# Designing a minibinder for a DUF7041 protein

The target is a DUF7041 domain-containing protein from Anthophila, possibly just one domain of it.

Target sequence: MSTSSEQSPPGGSAPTINRVGVRIPDFSPTDPGLWFGMVERSFDASGVTTEATKFGYVLGALGPQYAAEVRDIIMAPPAEPYTKLKTELIKRLSSSQEQ

Starting binder: SDYLIDIIEEMIDIIKELLNKAKEVDDEININILSGLINMLENWLEKLKEEIEEGEEEEDEKERKKIKDFLEPLKDGLEKIKKYLEKKAAQ

A model of the two together, with the target as the first chain:
Amino acid sequence: MSTSSEQSPPGGSAPTINRVGVRIPDFSPTDPGLWFGMVERSFDASGVTTEATKFGYVLGALGPQYAAEVRDIIMAPPAEPYTKLKTELIKRLSSSQEQ
Amino acid sequence: SDYLIDIIEEMIDIIKELLNKAKEVDDEININILSGLINMLENWLEKLKEEIEEGEEEEDEKERKKIKDFLEPLKDGLEKIKKYLEKKAAQ
Repeated sequence: MSTSSEQSPPGGSAPTINRVGVRIPDFSPTDPGLWFGMVERSFDASGVTTEATKFGYVLGALGPQYAAEVRDIIMAPPAEPYTKLKTELIKRLSSSQEQ
Repeated sequence: SDYLIDIIEEMIDIIKELLNKAKEVDDEININILSGLINMLENWLEKLKEEIEEGEEEEDEKERKKIKDFLEPLKDGLEKIKKYLEKKAAQ
């Protein structure tokens, strides 16, 4: 039939295996906007939509230096925790000269 | 250090118990927070163990300080989640 383009293989092996099968790379501070863009495409492809679920996935991808940058959000998540985390990581890491 | 690894492993065990409690009361927000924390800490633990095997002590010290600084307030956060989940379960 005409749907031969459907058969892409599944993605390669993931660096971390999560309970929902969404695979995201470890957080990269070099271009945080690009990283979040890639992550959001994975969320869209996997049907991940809620703030809580997205927040959990991004937490799992953070190294200690980046978790420390957003510790306030992790310890007291607001109503839209993923949106806040994304905004603050990008904002706080945008001054790339500092570290 | 063996000390920090032990603390992280103990924290993961505590978080796993809280995750079970969150699942029992179907608290989606805390399920995702606690699952994410487990994955994060397991990744940190793996990296620490590799660095010990490779003897990279100088880089290890700075990372260990950031881990310690993160873990201290995490204890308070987990206690708050625990009290919330216990109250929710007791309704």

Every structure and outcome here is a computer prediction, untested by experiment.

## Along binder helices 2 and 3

Trial 1: what do N39R, N43G and K66E do together? Binder Asn39 hydrogen-bonds to target Asn18, Asn43 to the backbone of target Gly60, and Lys66 rests against target Pro64 and Gln65.

Result: predicted affinity falls sharply, so the starting design remains the template, the design each trial builds on and is compared with. Arg39 bonds to target Gly56's backbone instead, and Glu66 keeps the old contacts. Gly43 loses its hydrogen bond and may also destabilize helix 2.

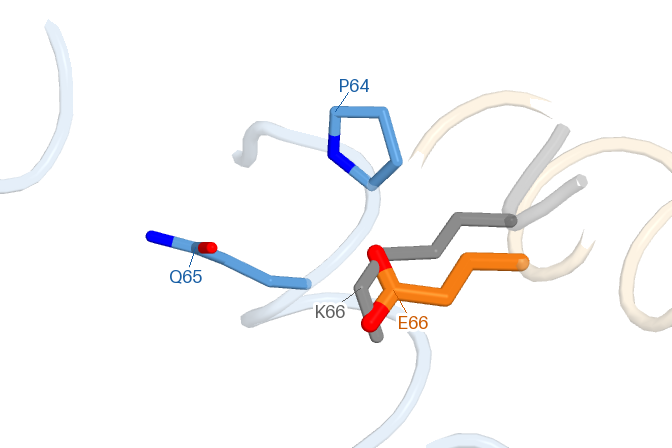
K66E beside target Pro64 and Gln65, with the old side chain gray, the new one orange and target residues blue. The close-ups each come from a single predicted structure, whose polar contacts are dashed; the description keeps to bonds found in a majority of the models.

Trial 2: how about M40F, F70Y and L74A? Binder Met40 grazes target Leu59, Gly60, Leu62 and Ala67. Phe70 sits against target Ala67, Arg71, Ile74 and Met75, and Leu74 also meets Met75.

Result: the variant scores far below the template, with no reliable binding pose. Adding a hydroxyl and shortening a leucine may spoil a largely nonpolar patch, though Phe40 could also contribute.

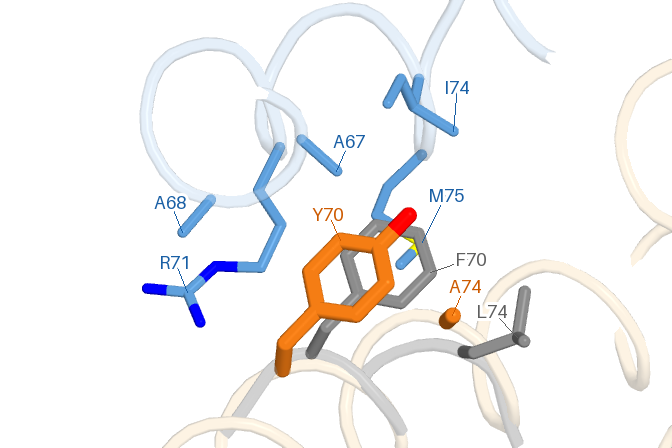
F70Y and L74A, overlaid on the template's pose, near target Ala67, Arg71, Ile74 and Met75.

Trial 3: what happens with L37F, E63R and K66R? Binder Leu37 brushes target Leu59 and Ile74, while Glu63 and Lys66 lean on target Pro64, the lysine also reaching Gln65.

Result: this design is predicted to bind much worse. Phe37 presses on target Ile74, Arg63 hardly reaches Pro64, and Arg66 keeps the lysine's partners. Binder Ile33 leaves target Phe55, and binder Asn43 and Asp69 lose hydrogen bonds, suggesting that the larger ring wedges the surfaces apart.

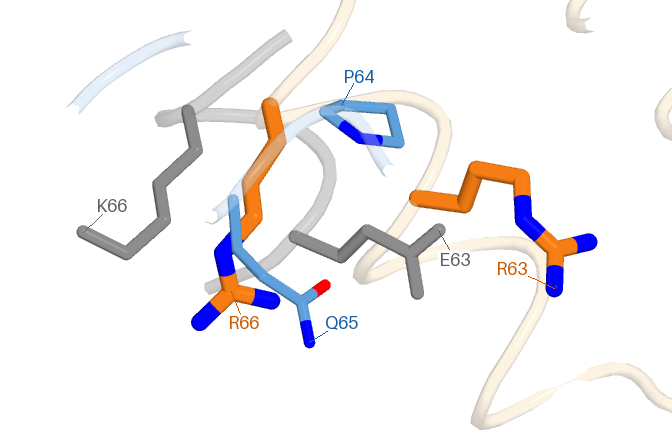
K66R and E63R next to target Pro64 and Gln65.

Trial 4: what follows from L37E, W44F and D69N? Binder Leu37 lies near target Leu59 and Ile74. Trp44 hydrogen-bonds to target Leu62's backbone and covers Gly63, Pro64 and Ala67, while Asp69's backbone bonds to target Arg71.

Result: it ranks far lower, and its placement is uncertain. Phenylalanine lacks tryptophan's hydrogen-bond donor, and Glu37 brings charge to an oily surface. Either could explain the drop.

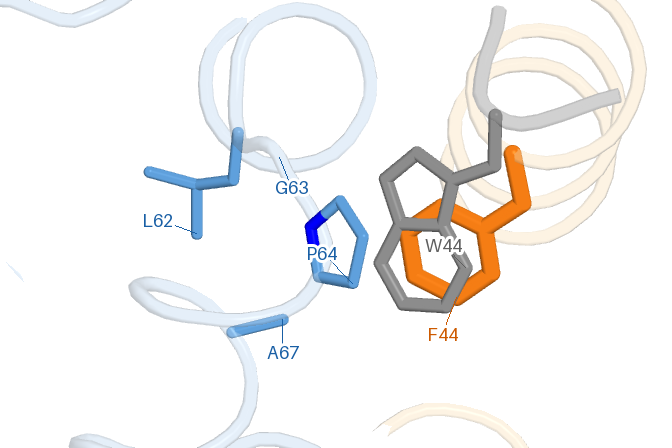
W44F beside target Leu62, Gly63, Pro64 and Ala67.

## Helix 2 and its neighbours

Trial 5: what does E28A do alone? Binder Glu28 only skims target Thr50 and Thr53.

Result: predicted affinity is about level, and the template stays. Ala28 makes no lasting contact, so the glutamate probably contributes little.

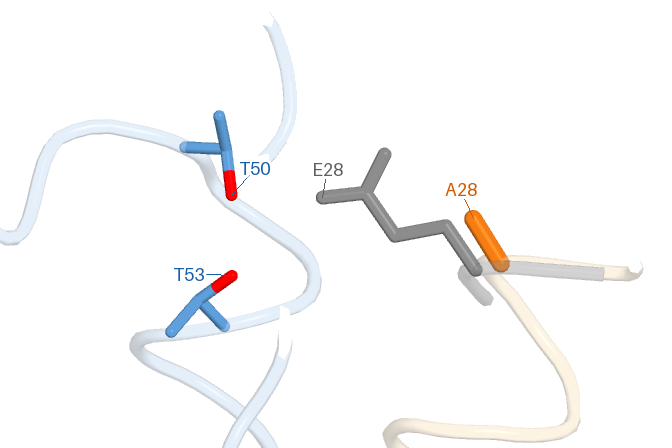
E28A near target Thr50 and Thr53.

Trial 6: how do S35E, W44M and F70Y fare? Binder Ser35 just reaches target Arg19. Trp44 spans target Leu62 to Ala67, and Phe70 continues from Ala67 to Met75.

Result: the predicted effect is strongly negative, and no convincing pose emerges. Methionine offers neither tryptophan's flat ring nor its donor, but the other mutations may matter as much.

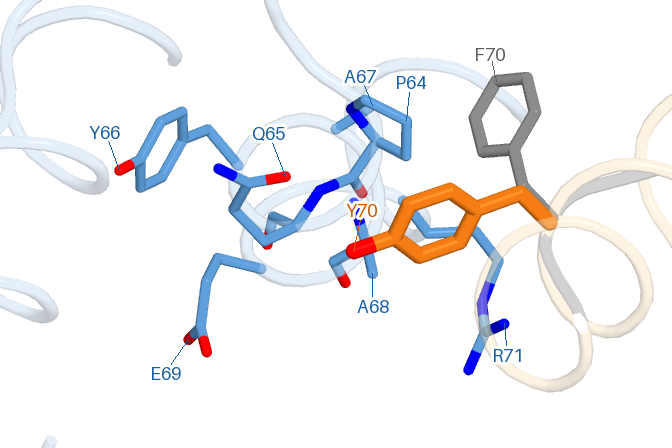
F70Y, overlaid on the template's pose, beside target Ala67, Ala68 and Arg71.

Trial 7: what about N32G, K66L and K82R? Binder Asn32 rests on target Ala52 and Thr53, Lys66 on target Pro64 and Gln65, and Lys82 has no regular partner.

Result: the design scores below the template. Gly32 only grazes target Ala52 and Gly56, Leu66 keeps the old contacts, and Arg82 stays free. The binder shifts: its Met40 and Phe70 gain contacts, but Trp44 loses its hydrogen bond and some packing. Asn32 may help hold the helix in position.

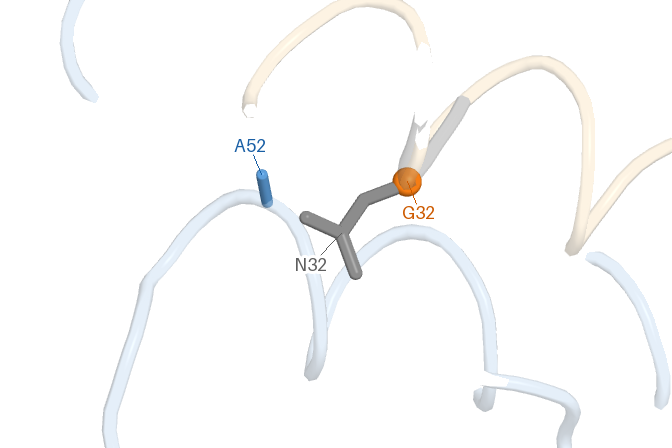
N32G beside target Ala52, with the old binder overlaid on the new pose.

Trial 8: what does I33S do by itself? Binder Ile33 nestles against target Phe55 and Pro77.

Result: predicted affinity drops steeply, leaving no dependable pose. A small polar serine presumably cannot fill this hydrophobic site, and here no other mutation shares the blame.

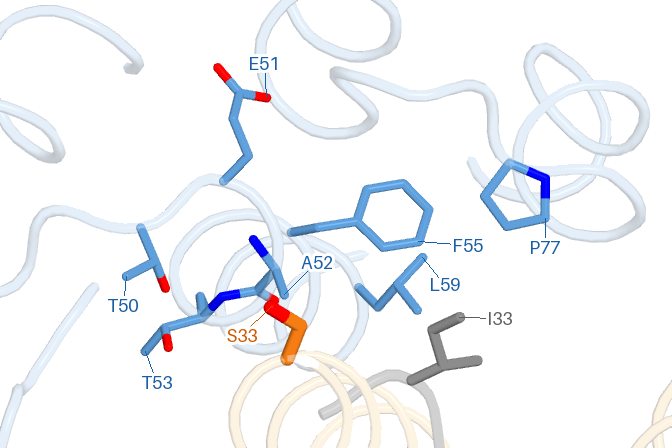
I33S, overlaid on the template's pose, near target Phe55, Leu59 and Pro77.

## Around target Arg71 and Pro77

Trial 9: what comes of P73E? Binder Pro73, within helix 3, lies against target Arg71.

Result: predicted affinity rises, and this becomes the template. Glu73 forms a salt bridge with target Arg71 and also touches Met75. Binder Met40 settles onto target Leu59, while binder Asp69 loses its bond to Arg71. The charge pairing probably helps, and removing a proline may steady the helix.

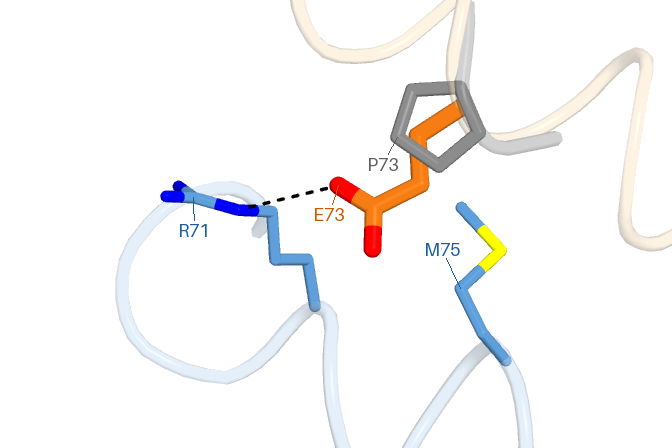
P73E beside target Arg71 and Met75.

Trial 10: what do K21L, K23I and N30W change? None of the original residues, the lysines on helix 1 or Asn30 on helix 2, consistently touches the target.

Result: the variant ranks about the same and is not kept. Trp30 reaches target Pro77, while Leu21 and Ile23 stay unengaged. Aromatic rings pack well on proline, but this combination shows no net benefit.

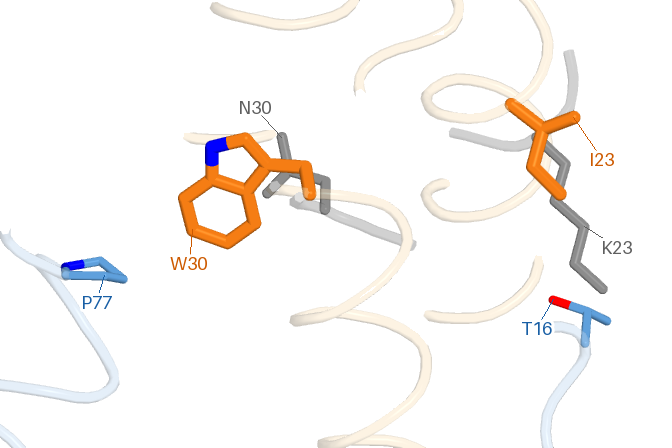
N30W and K23I, shown with target Thr16 and Pro77.

## From target Arg19 across to Met75

Trial 11: how does the binder respond to N32E, S35D and L37G? In this template, Asn32 hydrogen-bonds to target Arg19 and touches Ala52 and Thr53. Ser35 skims Arg19, and Leu37 sits on target Leu59.

Result: it is predicted to bind far worse, without a trustworthy pose. Acids near an arginine look attractive, but may fit poorly here, while glycine removes hydrophobic packing and tends to loosen helices.

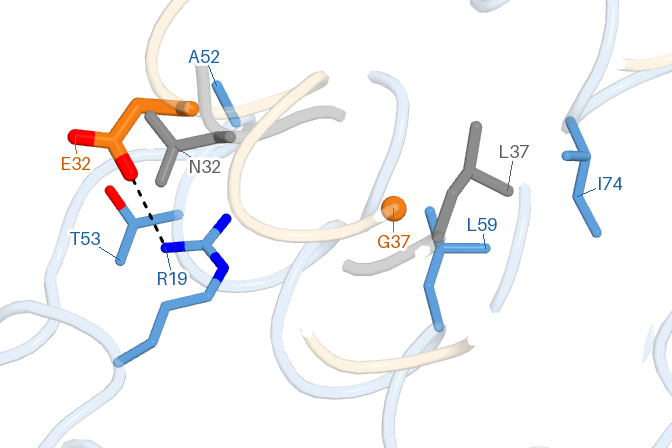
N32E and L37G among target Arg19, Ala52, Thr53, Leu59 and Ile74.

Trial 12: what about E63Y, K66Q and E73D? Binder Glu63 touches target Pro64, Lys66 touches target Gln65, and Glu73 pairs with target Arg71 and meets Met75.

Result: the predicted effect is roughly neutral, so the template stands. Tyr63 and Gln66 both rest on Pro64, and Gln66 keeps Gln65. Asp73 retains the salt bridge but misses Met75, and binder Phe70 leaves Arg71. Either acid appears to serve at position 73.

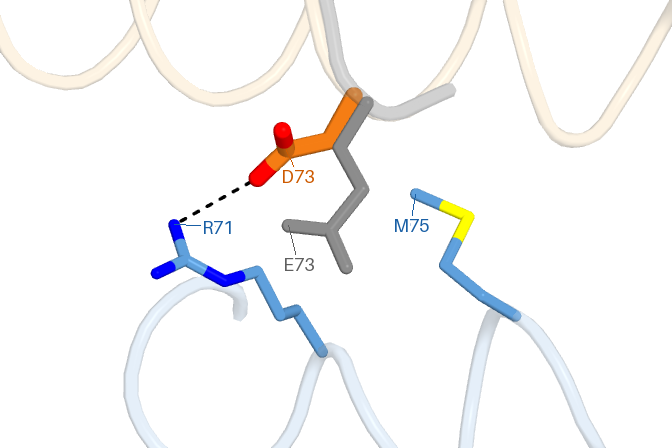
E73D beside target Arg71 and Met75.

Trial 13: what happens with E17K, L37Y and E63A? Binder Glu17 has no steady partner, Leu37 meets target Leu59, and Glu63 meets target Pro64.

Result: the design scores well below the template. Tyr37 packs against target Ile74 and hydrogen-bonds to its backbone, Ala63 barely reaches Pro64, and Lys17 stays free. Binder Asn32 loses target Thr53, and Ile33 loses target Phe55. As with Phe37, a ring may pry this end of helix 2 away.

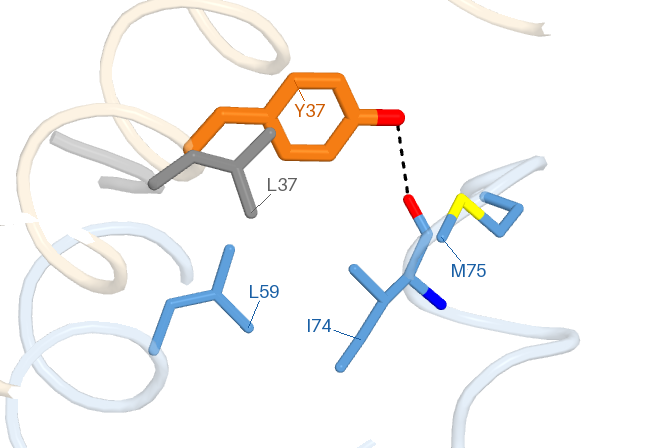
L37Y among target Leu59, Ile74 and Met75.

Trial 14: what does S35L do alone? Binder Ser35 makes only glancing contact with target Arg19.

Result: the variant ranks much lower and has no well-defined pose. So faint a contact does not explain that. Space may be tight, which would also fit the variants with Glu35 and Asp35.

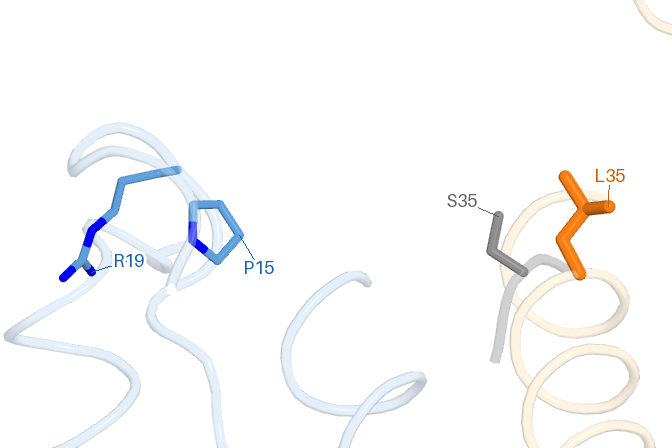
S35L near target Pro15 and Arg19.

Trial 15: how do N32Q, E73R and L74H fare? Binder Asn32 engages target Arg19, Ala52 and Thr53. Glu73 pairs with target Arg71, and both it and Leu74 touch target Met75.

Result: predicted affinity falls a long way, and the pose is unresolved. Arg73 would put like charges together, and His74 makes a hydrophobic contact more polar. Gln32 may add to the cost.

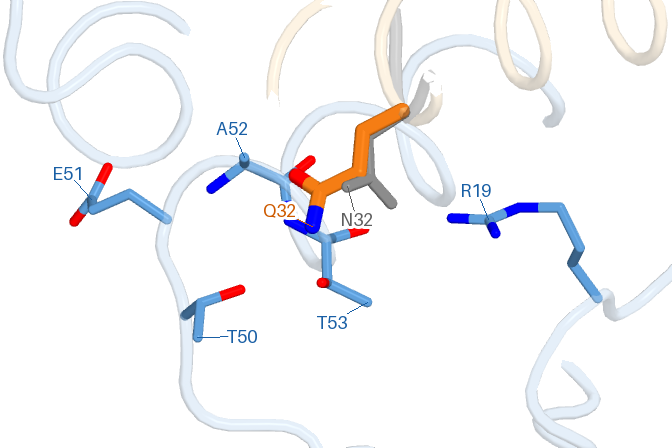
N32Q, overlaid on the template's pose, near target Arg19, Ala52 and Thr53.

## The margins of the interface

Trial 16: what is the effect of E42Y? Binder Glu42, on helix 2, has no persistent target contact.

Result: it scores about even with the template, which is retained. Tyr42 finds no partner either, so this position probably lies outside the interface.

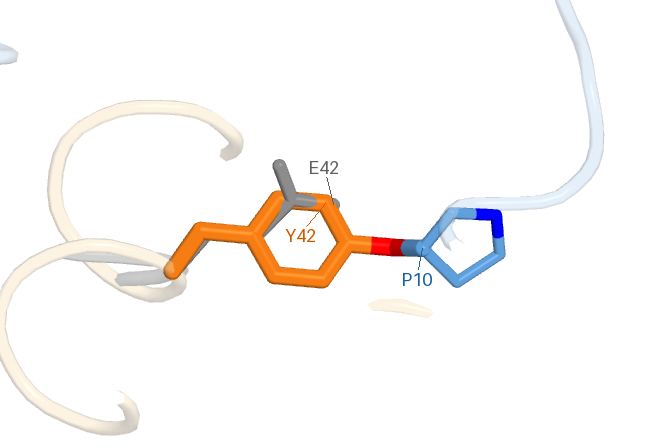
E42Y shown with target Pro10, the old binder overlaid on the new pose.

Trial 17: what do E28S, N32Q and I38K do? Binder Glu28 and Ile38 make no steady target contact, while Asn32 bonds to target Arg19 and touches Ala52 and Thr53.

Result: the predicted effect is heavily negative. Gln32 keeps the packing but loses the hydrogen bond, and Ser28 and Lys38 remain unengaged. Farther off, binder Glu63 and Lys66 leave target Pro64 and Gln65. Glutamine may be too long, or losing Ile38 may disturb the binder's own fold.

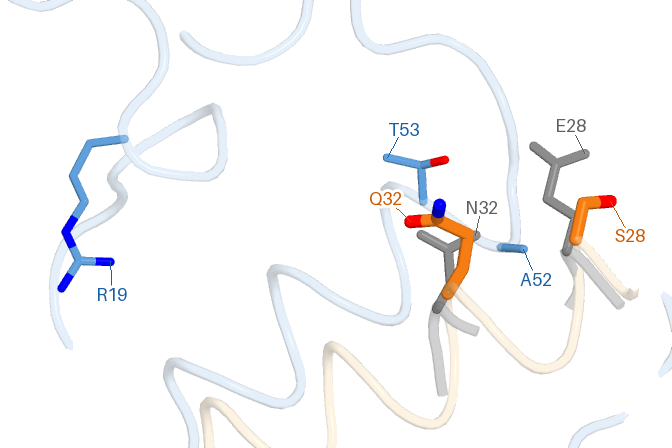
N32Q and E28S near target Arg19, Ala52 and Thr53.

Trial 18: what comes of I29A, N30W and G77A? Binder Ile29 brushes target Ala52, while binder Asn30 and Gly77 have no regular target contact.

Result: the design is predicted to bind better and becomes the template. Trp30 lies on target Pro77, binder Ala77 meets target Met75, and Ala29 still brushes Ala52. Binder Asn32 gains a hydrogen bond to target Thr53. Ala77 may also stiffen helix 3, but the credit cannot be divided, especially as Trp30 brought no gain in trial 10's combination.

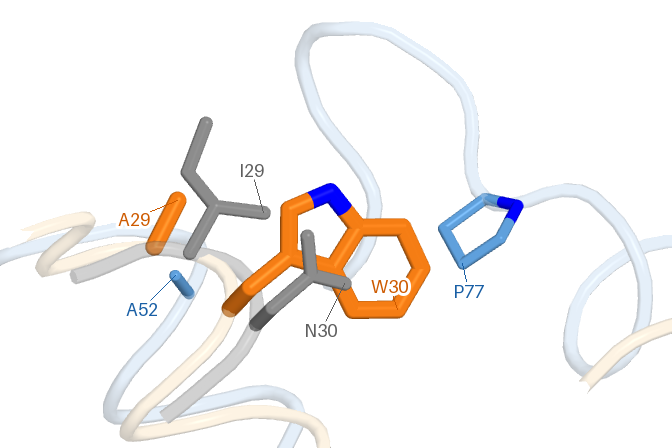
I29A and N30W beside target Ala52 and Pro77.

## What this target wants

The best design carries I29A, N30W, P73E and G77A. It ranks far above the start, with a confidently predicted interface.

Final binder: SDYLIDIIEEMIDIIKELLNKAKEVDDEAWINILSGLINMLENWLEKLKEEIEEGEEEEDEKERKKIKDFLEELKDALEKIKKYLEKKAAQ

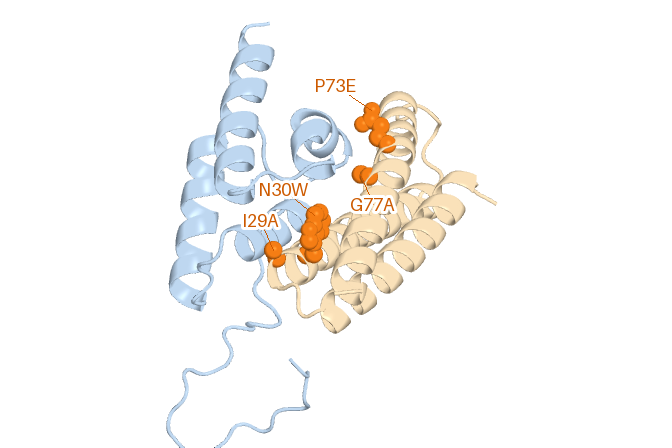
The final complex, with the target pale blue, the binder pale orange and side chains that differ from the start as orange spheres.

On helix 2, the predictions favor hydrophobic Ile33 against target Phe55 and Pro77, with Leu37 and Met40 on target Leu59. Trp30 can add packing on Pro77. The favored designs also keep hydrogen bonds from binder Asn32 to target Thr53 or Arg19, from Asn43 to target Gly60, and from Trp44 to target Leu62. Binder Lys47 pairs with target Asp26 in the final model.

On helix 3, they favor an acid at position 73 facing target Arg71, with nonpolar Phe70, Leu74 and Ala77 around target Met75. Binder Ile67 rests on target Pro64. Positions 63 and 66 tolerate some change, as do the peripheral positions 28 and 42.

The clearest things to avoid are serine at 33 and leucine at 35, each predicted to be very costly alone. The predictions also disfavor rings, charge or glycine at 37, replacing Asn32 or Trp44, tyrosine at 70 and arginine at 73, although those mutations were only tried alongside others.